The target is riboflavin synthase from Lentisphaerota.

Target sequence: MFTGLIQGTGRIVDRAASSGAGRLTVESEKEFVSLAYGESIAVNGACLTLERHDGRILVFHVMEESFRRTNLGKLPPGSPVNLERAMASGDRFGGHLVTGHVDACARILSRGPAGADTEFVLETPGEVAPFLVPKGCICVDGISLTVASLEADRFSVRIIPVTWTETALRFRKAGDFVNLEADLIGKYVCRQLQRMLGRGPETVSDPSSGRPLTMDDLREAGFQ

Starting minibinder sequence: MTRKEFLLMTAAGSHSYWSAQLRRLMRYLERKGLGNSQNGRQNRAFMRQFDRDVAAMAREIAQ

Structure prediction before any mutation:
């Protein structure tokens, strides 16, 4: 599990893919202390297994699906990346619950100043759309952020100055792809709501069930 | 404000947001006379379990 609190940045040195598997080599900006073989590290929010390390050089095992589903298969060598080590036993809750399983890759539509902050406008992939809510959490390239505005096909996030300086997001531009992971809490709530929606005509044999909940009921109750 | 403090506020916001949405759904169901329906009972039971499940997720992170 991860928090979306970036611990450092690095850059892609090399990647190699063959036969449904591959390796990603990253040079970190700083040397992490007490790295262990087989530990999990999120690279732009994608949970990868550390196979080998030497100083600031980190080598990860990467499944082919991970290259395909994330920007790790798109970013050229030299590209900056965000790094977060998996939570150790005894760590306290911070950020939000991040699994390191990227839901989709999204294109940056624009970025620009928003007072002292920077605003990114991102396309909304279908895999993420049901879980985006105003003021809700979204993980962008492994960074825990808040949804600032939400429209049918796009959403925005605002990046405070400390996040700007401490992460690789400052190097992303319009047209670049970022990894998205939807809020696990939102997914959990939505799974429960889907169970309630799935109580269609089969509930006729239980008169206490009442009518099925519909998407119109959810919209009228204030869900988006 | 530190980065950690900011991110702690953001995570608390997600939990608070979904709790409010479930309360809005509960009020809607009650207005429609469905508070004691299966959907009403299920939503009320889920609202009670939700805080426990979020706490369990947070403990899992702490390990």
């Amino acid at each position: 599990m991860f928090t979306g609190l970036i611990q450092g940045t690095g850059r892609i040195v090399d990647r190699a893919a063959s036969s449904g598997a591959g390796r990603l080599t990253v040079e970190s900006e700083k040397e992490f202390v007490s790295l262990a073989y087989g530990e999990s590290i999120a690279v732009n929010g994608a949970c990868l297994t550390l196979e080998r390390h030497d100083g600031r050089i980190l080598v990860f095992h990467v499944m082919e699906e991970s290259f395909r589903r994330t920007n790790l298969g798109k970013l050229p060598p030299g590209s900056p990346v965000n790094l977060e080590r998996a939570m150790a036993s005894g760590d306290r809750f911070g950020g939000h619950l991040v699994t390191g399983h990227v839901d989709a890759c999204a294109r940056i539509l624009s970025r620009g100043p928003a007072g002292a902050d920077t605003e990114f406008v991102l396309e909304t992939p279908g895999e993420v759309a049901p879980f985006l809510v105003p003021k809700g959490c979204i993980c962008v390239d492994g960074i825990s952020l808040t949804v600032a505005s939400l429209e049918a096909d796009r959403f925005s996030v605002r990046i405070i100055p400390v996040t700007w300086t401490e992460t690789a997001l400052r190097f992303r531009k319009a047209g670049d792809f970022v990894n998205l992971e939807a809020d696990l809490i939102g997914k959990y709530v939505c799974r429960q709501l889907q169970r309630m929606l799935g109580r269609g005509p089969e509930t006729v044999s239980d008169p206490s069930s009442g009518r099925p909940l519909t998407m119109d009921d959810l919209r009228e109750a204030g869900f988006q | 404000m530190t980065r950690k403090e900011f991110l702690l506020m953001t995570a608390a916001g997600s939990h608070s947001y979904w709790s409010a949405q479930l309360r809005r759904l509960m009020r809607y169901l009650e207005r429609k006379g469905l508070g004691n329906s299966q959907n009403g009972r299920q939503n009320r039971a889920f609202m009670r379990q939700f805080d426990r499940d979020v706490a369990a997720m947070a403990r899992e992170i702490a390990q």

All structures and binding effects described here are computed; none has been measured.

## Design 1: Q63M

Q63, the binder's C-terminal residue, makes no lasting contact with the target. Placed in the starting design, Q63M leaves predicted binding about where it was and is not kept. The variant has no reliable pose, but the chain end probably contributes little.

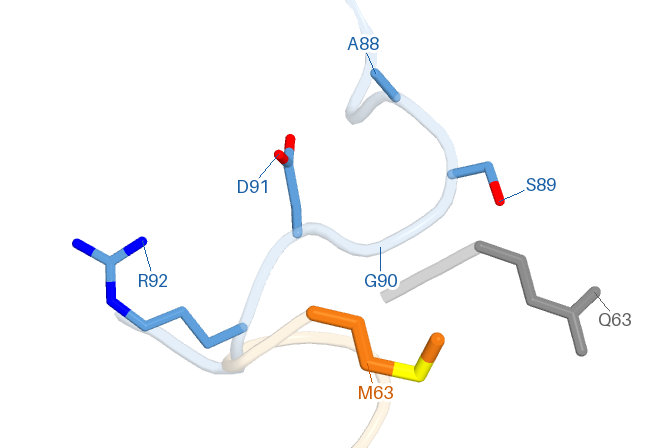
Q63M laid onto the earlier pose near target residues A88 to R92, with the old side chain gray, the new one orange and the target's residues blue. Each close-up shows one of several predicted models, with close polar atoms joined by dashes; some don't hold up in repeat predictions, and the text doesn't count them.

## Design 2: A62V

Next door, A62 closes the binder's second helix and likewise has no steady partner. The binder with A62V roughly matches the starting design in predicted binding, so alanine stays. Its placement is uncertain, though a slightly larger side chain here presumably has little to grip.

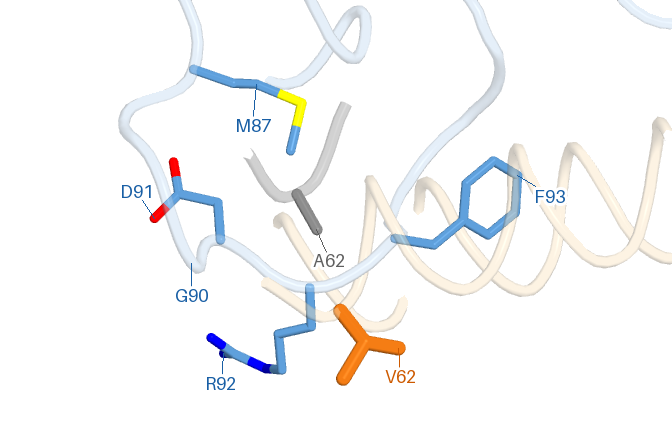
A62V laid onto the earlier pose, with target residues M87, D91, R92 and F93.

## Design 3: R24P

R24, in the binder's first helix, only grazes target A221 and G222. Predicted binding after R24P is worse than that of the starting design. There is no dependable pose to inspect, but proline lacks the backbone NH that a helix needs and probably distorts this one.

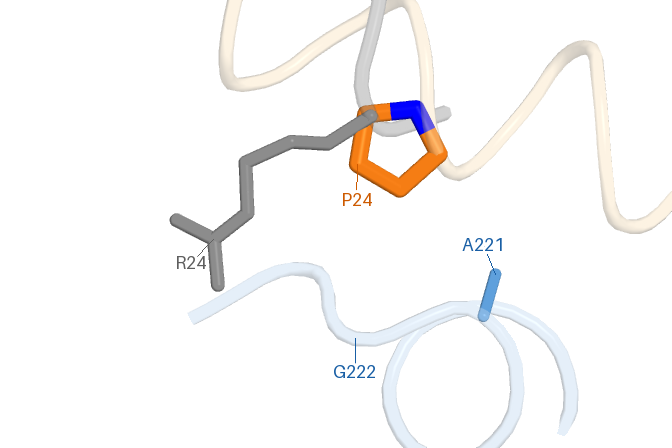
R24P beside target A221 and G222.

## Design 4: L34V

L34 sits in the loop between the binder's helices and rests against target R211. The prediction for L34V on this target is an impairment, so leucine stays. The new contacts cannot be read reliably; the shorter, β-branched valine may fall short of R211 or alter the turn.

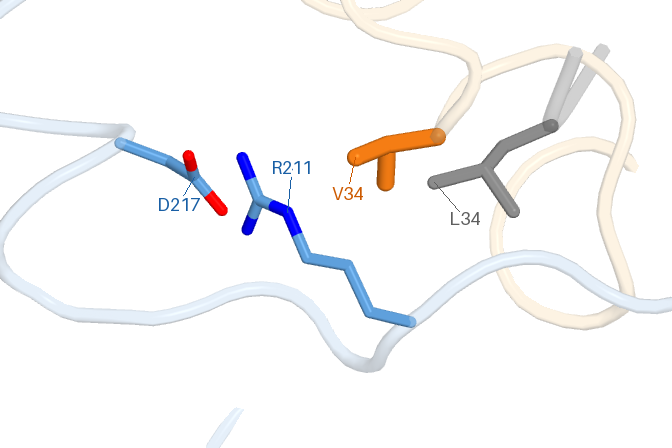
L34V with target R211 and D217.

## Design 5: R41S

R41, in the binder's second helix, just brushes target S208. Checked in silico, R41S looks like a downgrade and is dropped. The variant has no trustworthy pose, and so faint an original contact does not explain the loss.

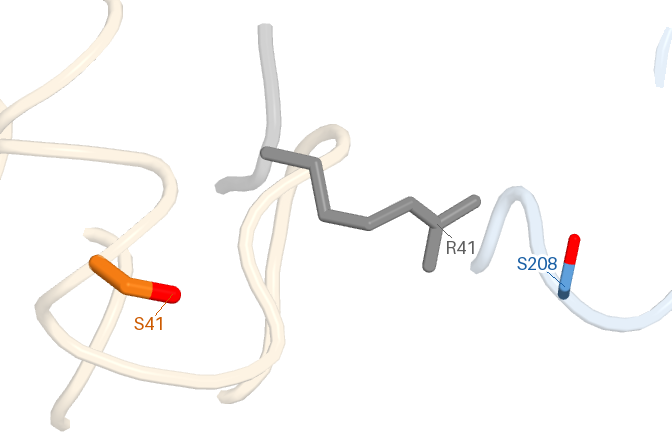
R41S laid onto the earlier pose near target S208.

## Design 6: W18H and Q63T

W18, in the binder's first helix, lies against target V133, I185, G186 and V189, while the terminal Q63 has no steady contact. Together, W18H and Q63T shift predicted binding unfavorably, and the starting sequence remains the best design so far. No clear pose emerges. A smaller, more polar histidine would plausibly cover that hydrophobic patch poorly, although neither mutation is tested alone.

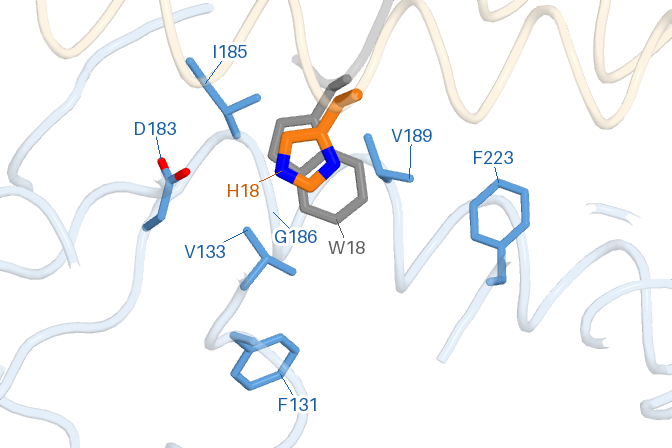
W18H among target residues including V133, I185, G186 and V189.

## Design 7: L7M and N39A

L7, in the binder's first helix, skims target G95. N39, in the second, touches target M196 and hydrogen bonds to the backbone of target R211. The binder with L7M and N39A is predicted to outbind the starting design by a wide margin, and both mutations are carried forward.

M7 now settles against G95. A39 makes a backbone-to-backbone hydrogen bond with R211 and nestles against target P212 and L213. Elsewhere, binder W18, L22 and R24 pick up target F223, L193 and A221, respectively, while binder Y28 and K32 lose their polar links to target E220. The small alanine may let the target loop lie closer, and the flexible methionine may fit better, but their contributions cannot be separated.

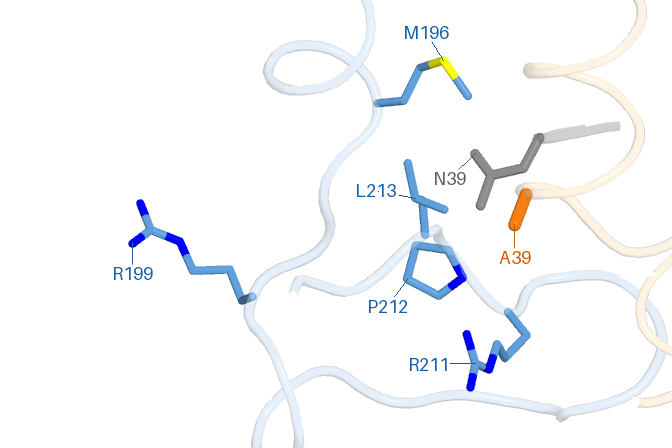
N39A with target M196, R199, R211, P212 and L213.

## Design 8: E60Q

E60, late in the binder's second helix, has no stable contact with the target. Modelled binding after E60Q is on par with that of the best design so far, so glutamate stays. Glutamine finds no partner either, though binder F46 gains contact with target M196. The charge here seems to matter little.

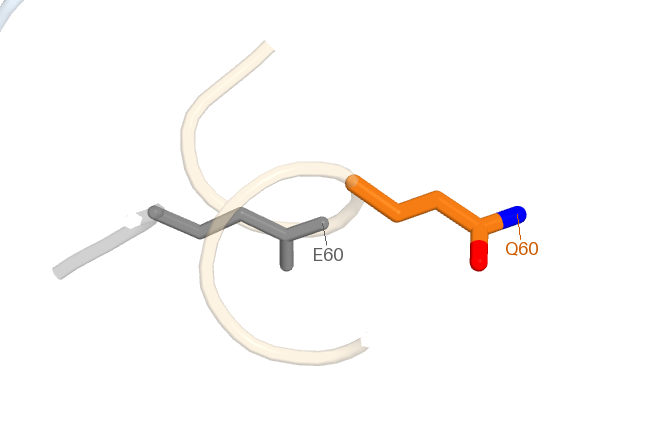
E60Q with the old binder laid onto the new pose and no target residue near enough to draw.

## Design 9: F46M

F46, in the binder's second helix, leans on Y188, V189, Q192 and L193 of a target helix. F46M comes out as a predicted impairment and is set aside. Methionine keeps V189 and Q192 but gives up Y188 and L193. Binder L22 also loses L193, while binder S14 gains target C137. The broad aromatic ring probably covers this helical face better than a slender chain can.

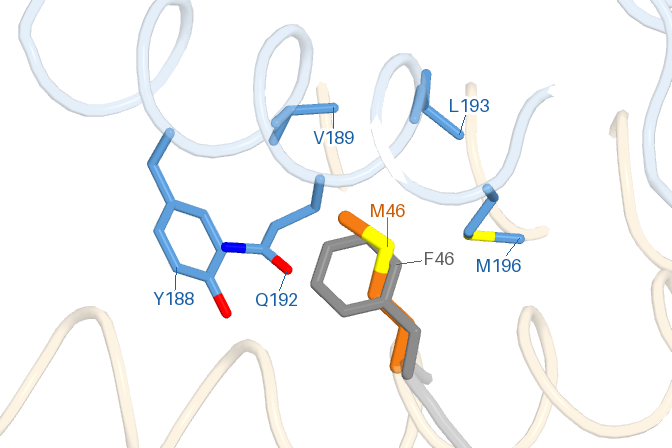
F46M facing target Y188, V189, Q192, L193 and M196.

## Design 10: Y17A

Y17, in the binder's first helix, rests on target V133. In silico, Y17A looks like an upgrade, and it joins the best design so far.

Alanine only grazes target residues V133 to G136, but the pose shifts. Binder W18 reaches target C190, and binder Q21 meets V133 and hydrogen bonds to the backbone of target G222. In exchange, binder R3 and M7 let go of target L5 and G95. The tyrosine may have been propping the helix away from a better seat, despite making a contact of its own.

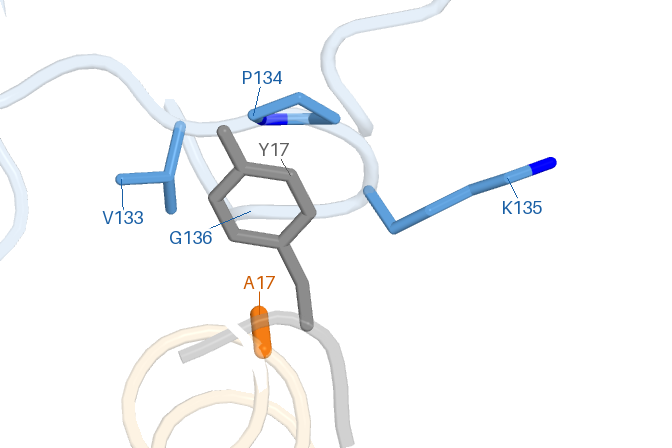
Y17A beside target V133, P134, K135 and G136.

## Design 11: A11L

A11, also in the binder's first helix, makes no consistent contact. Placed in the best design so far, A11L gives a large favorable shift in predicted binding and is kept.

Leucine reaches target L97 and I185, probably filling a hydrophobic gap that a methyl group leaves open. Binder R3 also gains contact with target T3, a salt bridge to target E84 and a hydrogen bond to the backbone of target R85. These gains apparently outweigh losing the Q21 hydrogen bond to target G222 and the contacts of binder Y28 and I61 with target A221 and L97.

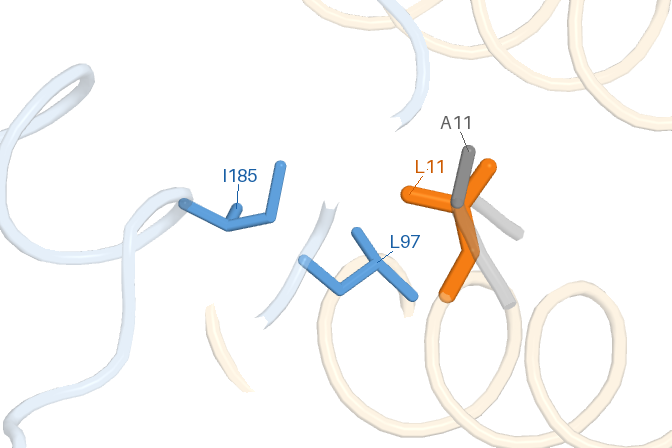
A11L with target L97 and I185.

## Design 12: Q21M

Q21, in the binder's first helix, lies against target V133 and F223. The binder with Q21M is expected to roughly match the best design so far, and glutamine stays. Methionine retains those neighbors and adds target G222, suggesting that side chains of similar length serve about equally here, polar or not.

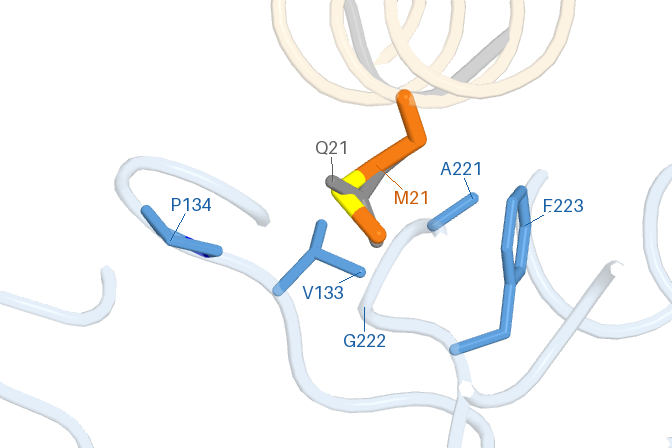
Q21M with target V133, G222, F223 and their neighbors.

## Design 13: W18N and F46V

Binder W18 now contacts target F131, V133, I185, G186, V189, C190 and F223 and hydrogen bonds to target D183. Binder F46 covers target Y188, V189, Q192 and M196. Computed binding after W18N and F46V is far worse than that of the best design so far, and neither is kept.

N18 holds on to V189 alone, while V46 touches target Q192, L193 and M196. Other contacts rearrange, including loss of the backbone hydrogen bond between binder Q38 and target R211. Removing both rings likely leaves much of the target helix uncovered, though the cost cannot be divided between them.

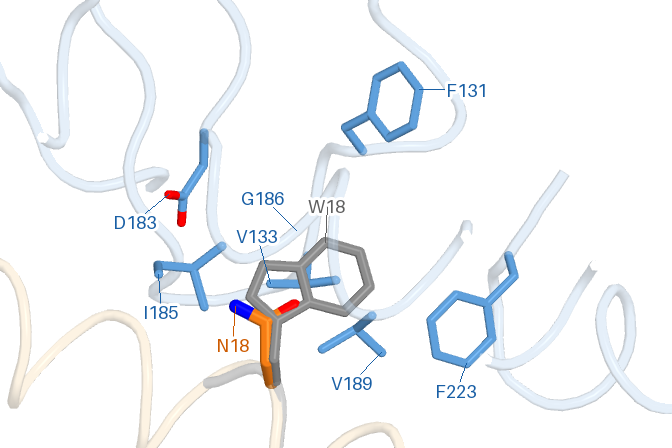
W18N among target residues including F131, V133, D183, V189 and F223.

## Design 14: W18L and Q21W

Binder W18 occupies the same hydrophobic pocket, with binder Q21 a turn along against target V133 and F223. The prediction for W18L with Q21W is a severe impairment, and the pair is discarded. The variant cannot be placed with confidence. Leucine cannot reproduce the indole's breadth or its hydrogen bond to target D183, and tryptophan at 21 may crowd the interface; either or both could be responsible.

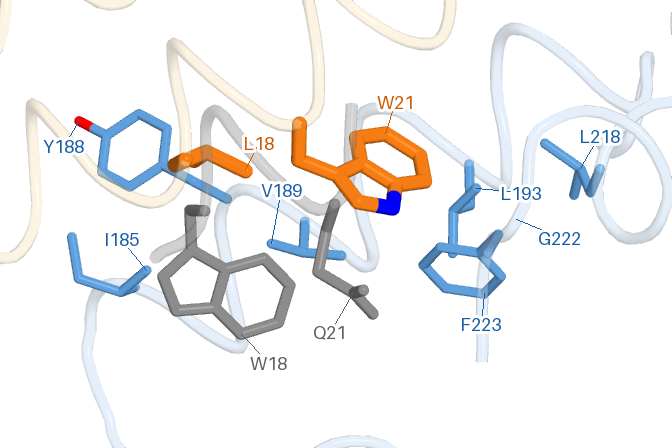
W18L and Q21W with target residues including I185, V189, L218 and F223.

## Design 15: Q38R and A39S

Early in the binder's second helix, Q38 makes backbone hydrogen bonds with target S209 and R211 and touches target G210 and P212. Binder A39 also bonds to the R211 backbone and sits against target P212 and L213. Checked computationally, Q38R with A39S looks like a wash and is not adopted.

R38 keeps its predecessor's contacts except the R211 bond, while S39 keeps those of alanine and adds a hydrogen bond to the R211 backbone. Binder Q21 regains its bond to target G222, but binder L25 and L29 lose target D217, and binder R41 loses its bond to S209. The gains and losses may simply cancel.

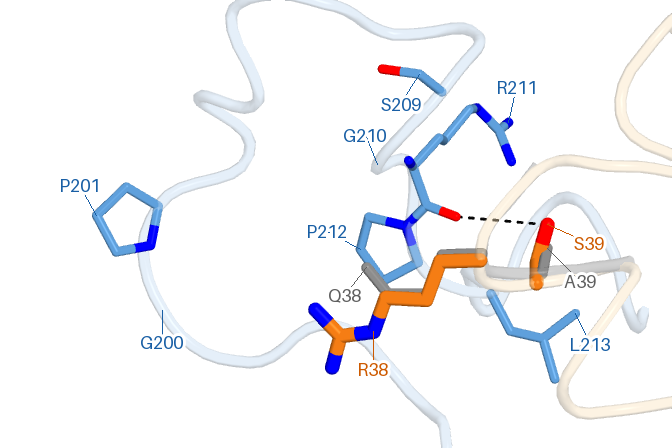
Q38R and A39S alongside target residues S209 to L213.

## The best design and what the target favors

The best design overall is design 11, which carries L7M, A11L, Y17A and N39A. It has a confidently modelled interface and is predicted to bind far better than the start.

Final sequence: MTRKEFMLMTLAGSHSAWSAQLRRLMRYLERKGLGNSQAGRQNRAFMRQFDRDVAAMAREIAQ

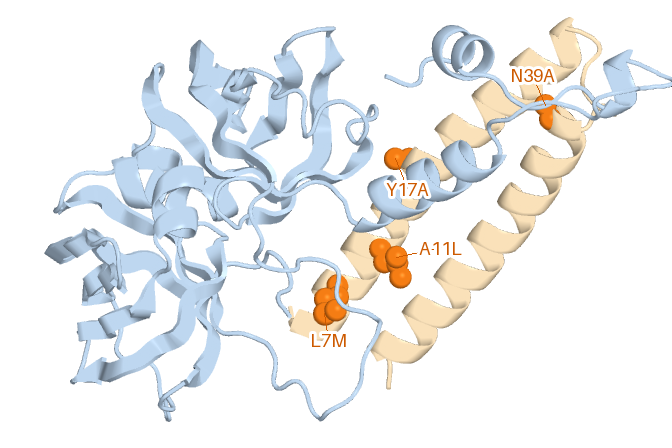
The final complex, with the target pale blue, the binder pale orange and the side chains from L7M, A11L, Y17A and N39A as orange spheres.

The predictions favor a binder that covers the target's hydrophobic surface around I185, Y188 and V189. That means tryptophan at binder position 18, which also hydrogen bonds to target D183, phenylalanine at 46, and leucine at 11 to span target L97 and I185. Binder L22, L25 and F50 extend this surface, and R3, S14, Y28 and D53 add polar contacts, though none of these is varied here.

Elsewhere the predictions favor small side chains: alanine at binder position 17, beside target K135, and alanine at 39, tested together with methionine at 7, where the binder's backbone pairs with that of target R211. They argue against proline at 24, valine at 34, serine at 41 and designs that give up the rings at 18 or 46. The mutations tried alone at 60, 62 and 63 make little predicted difference.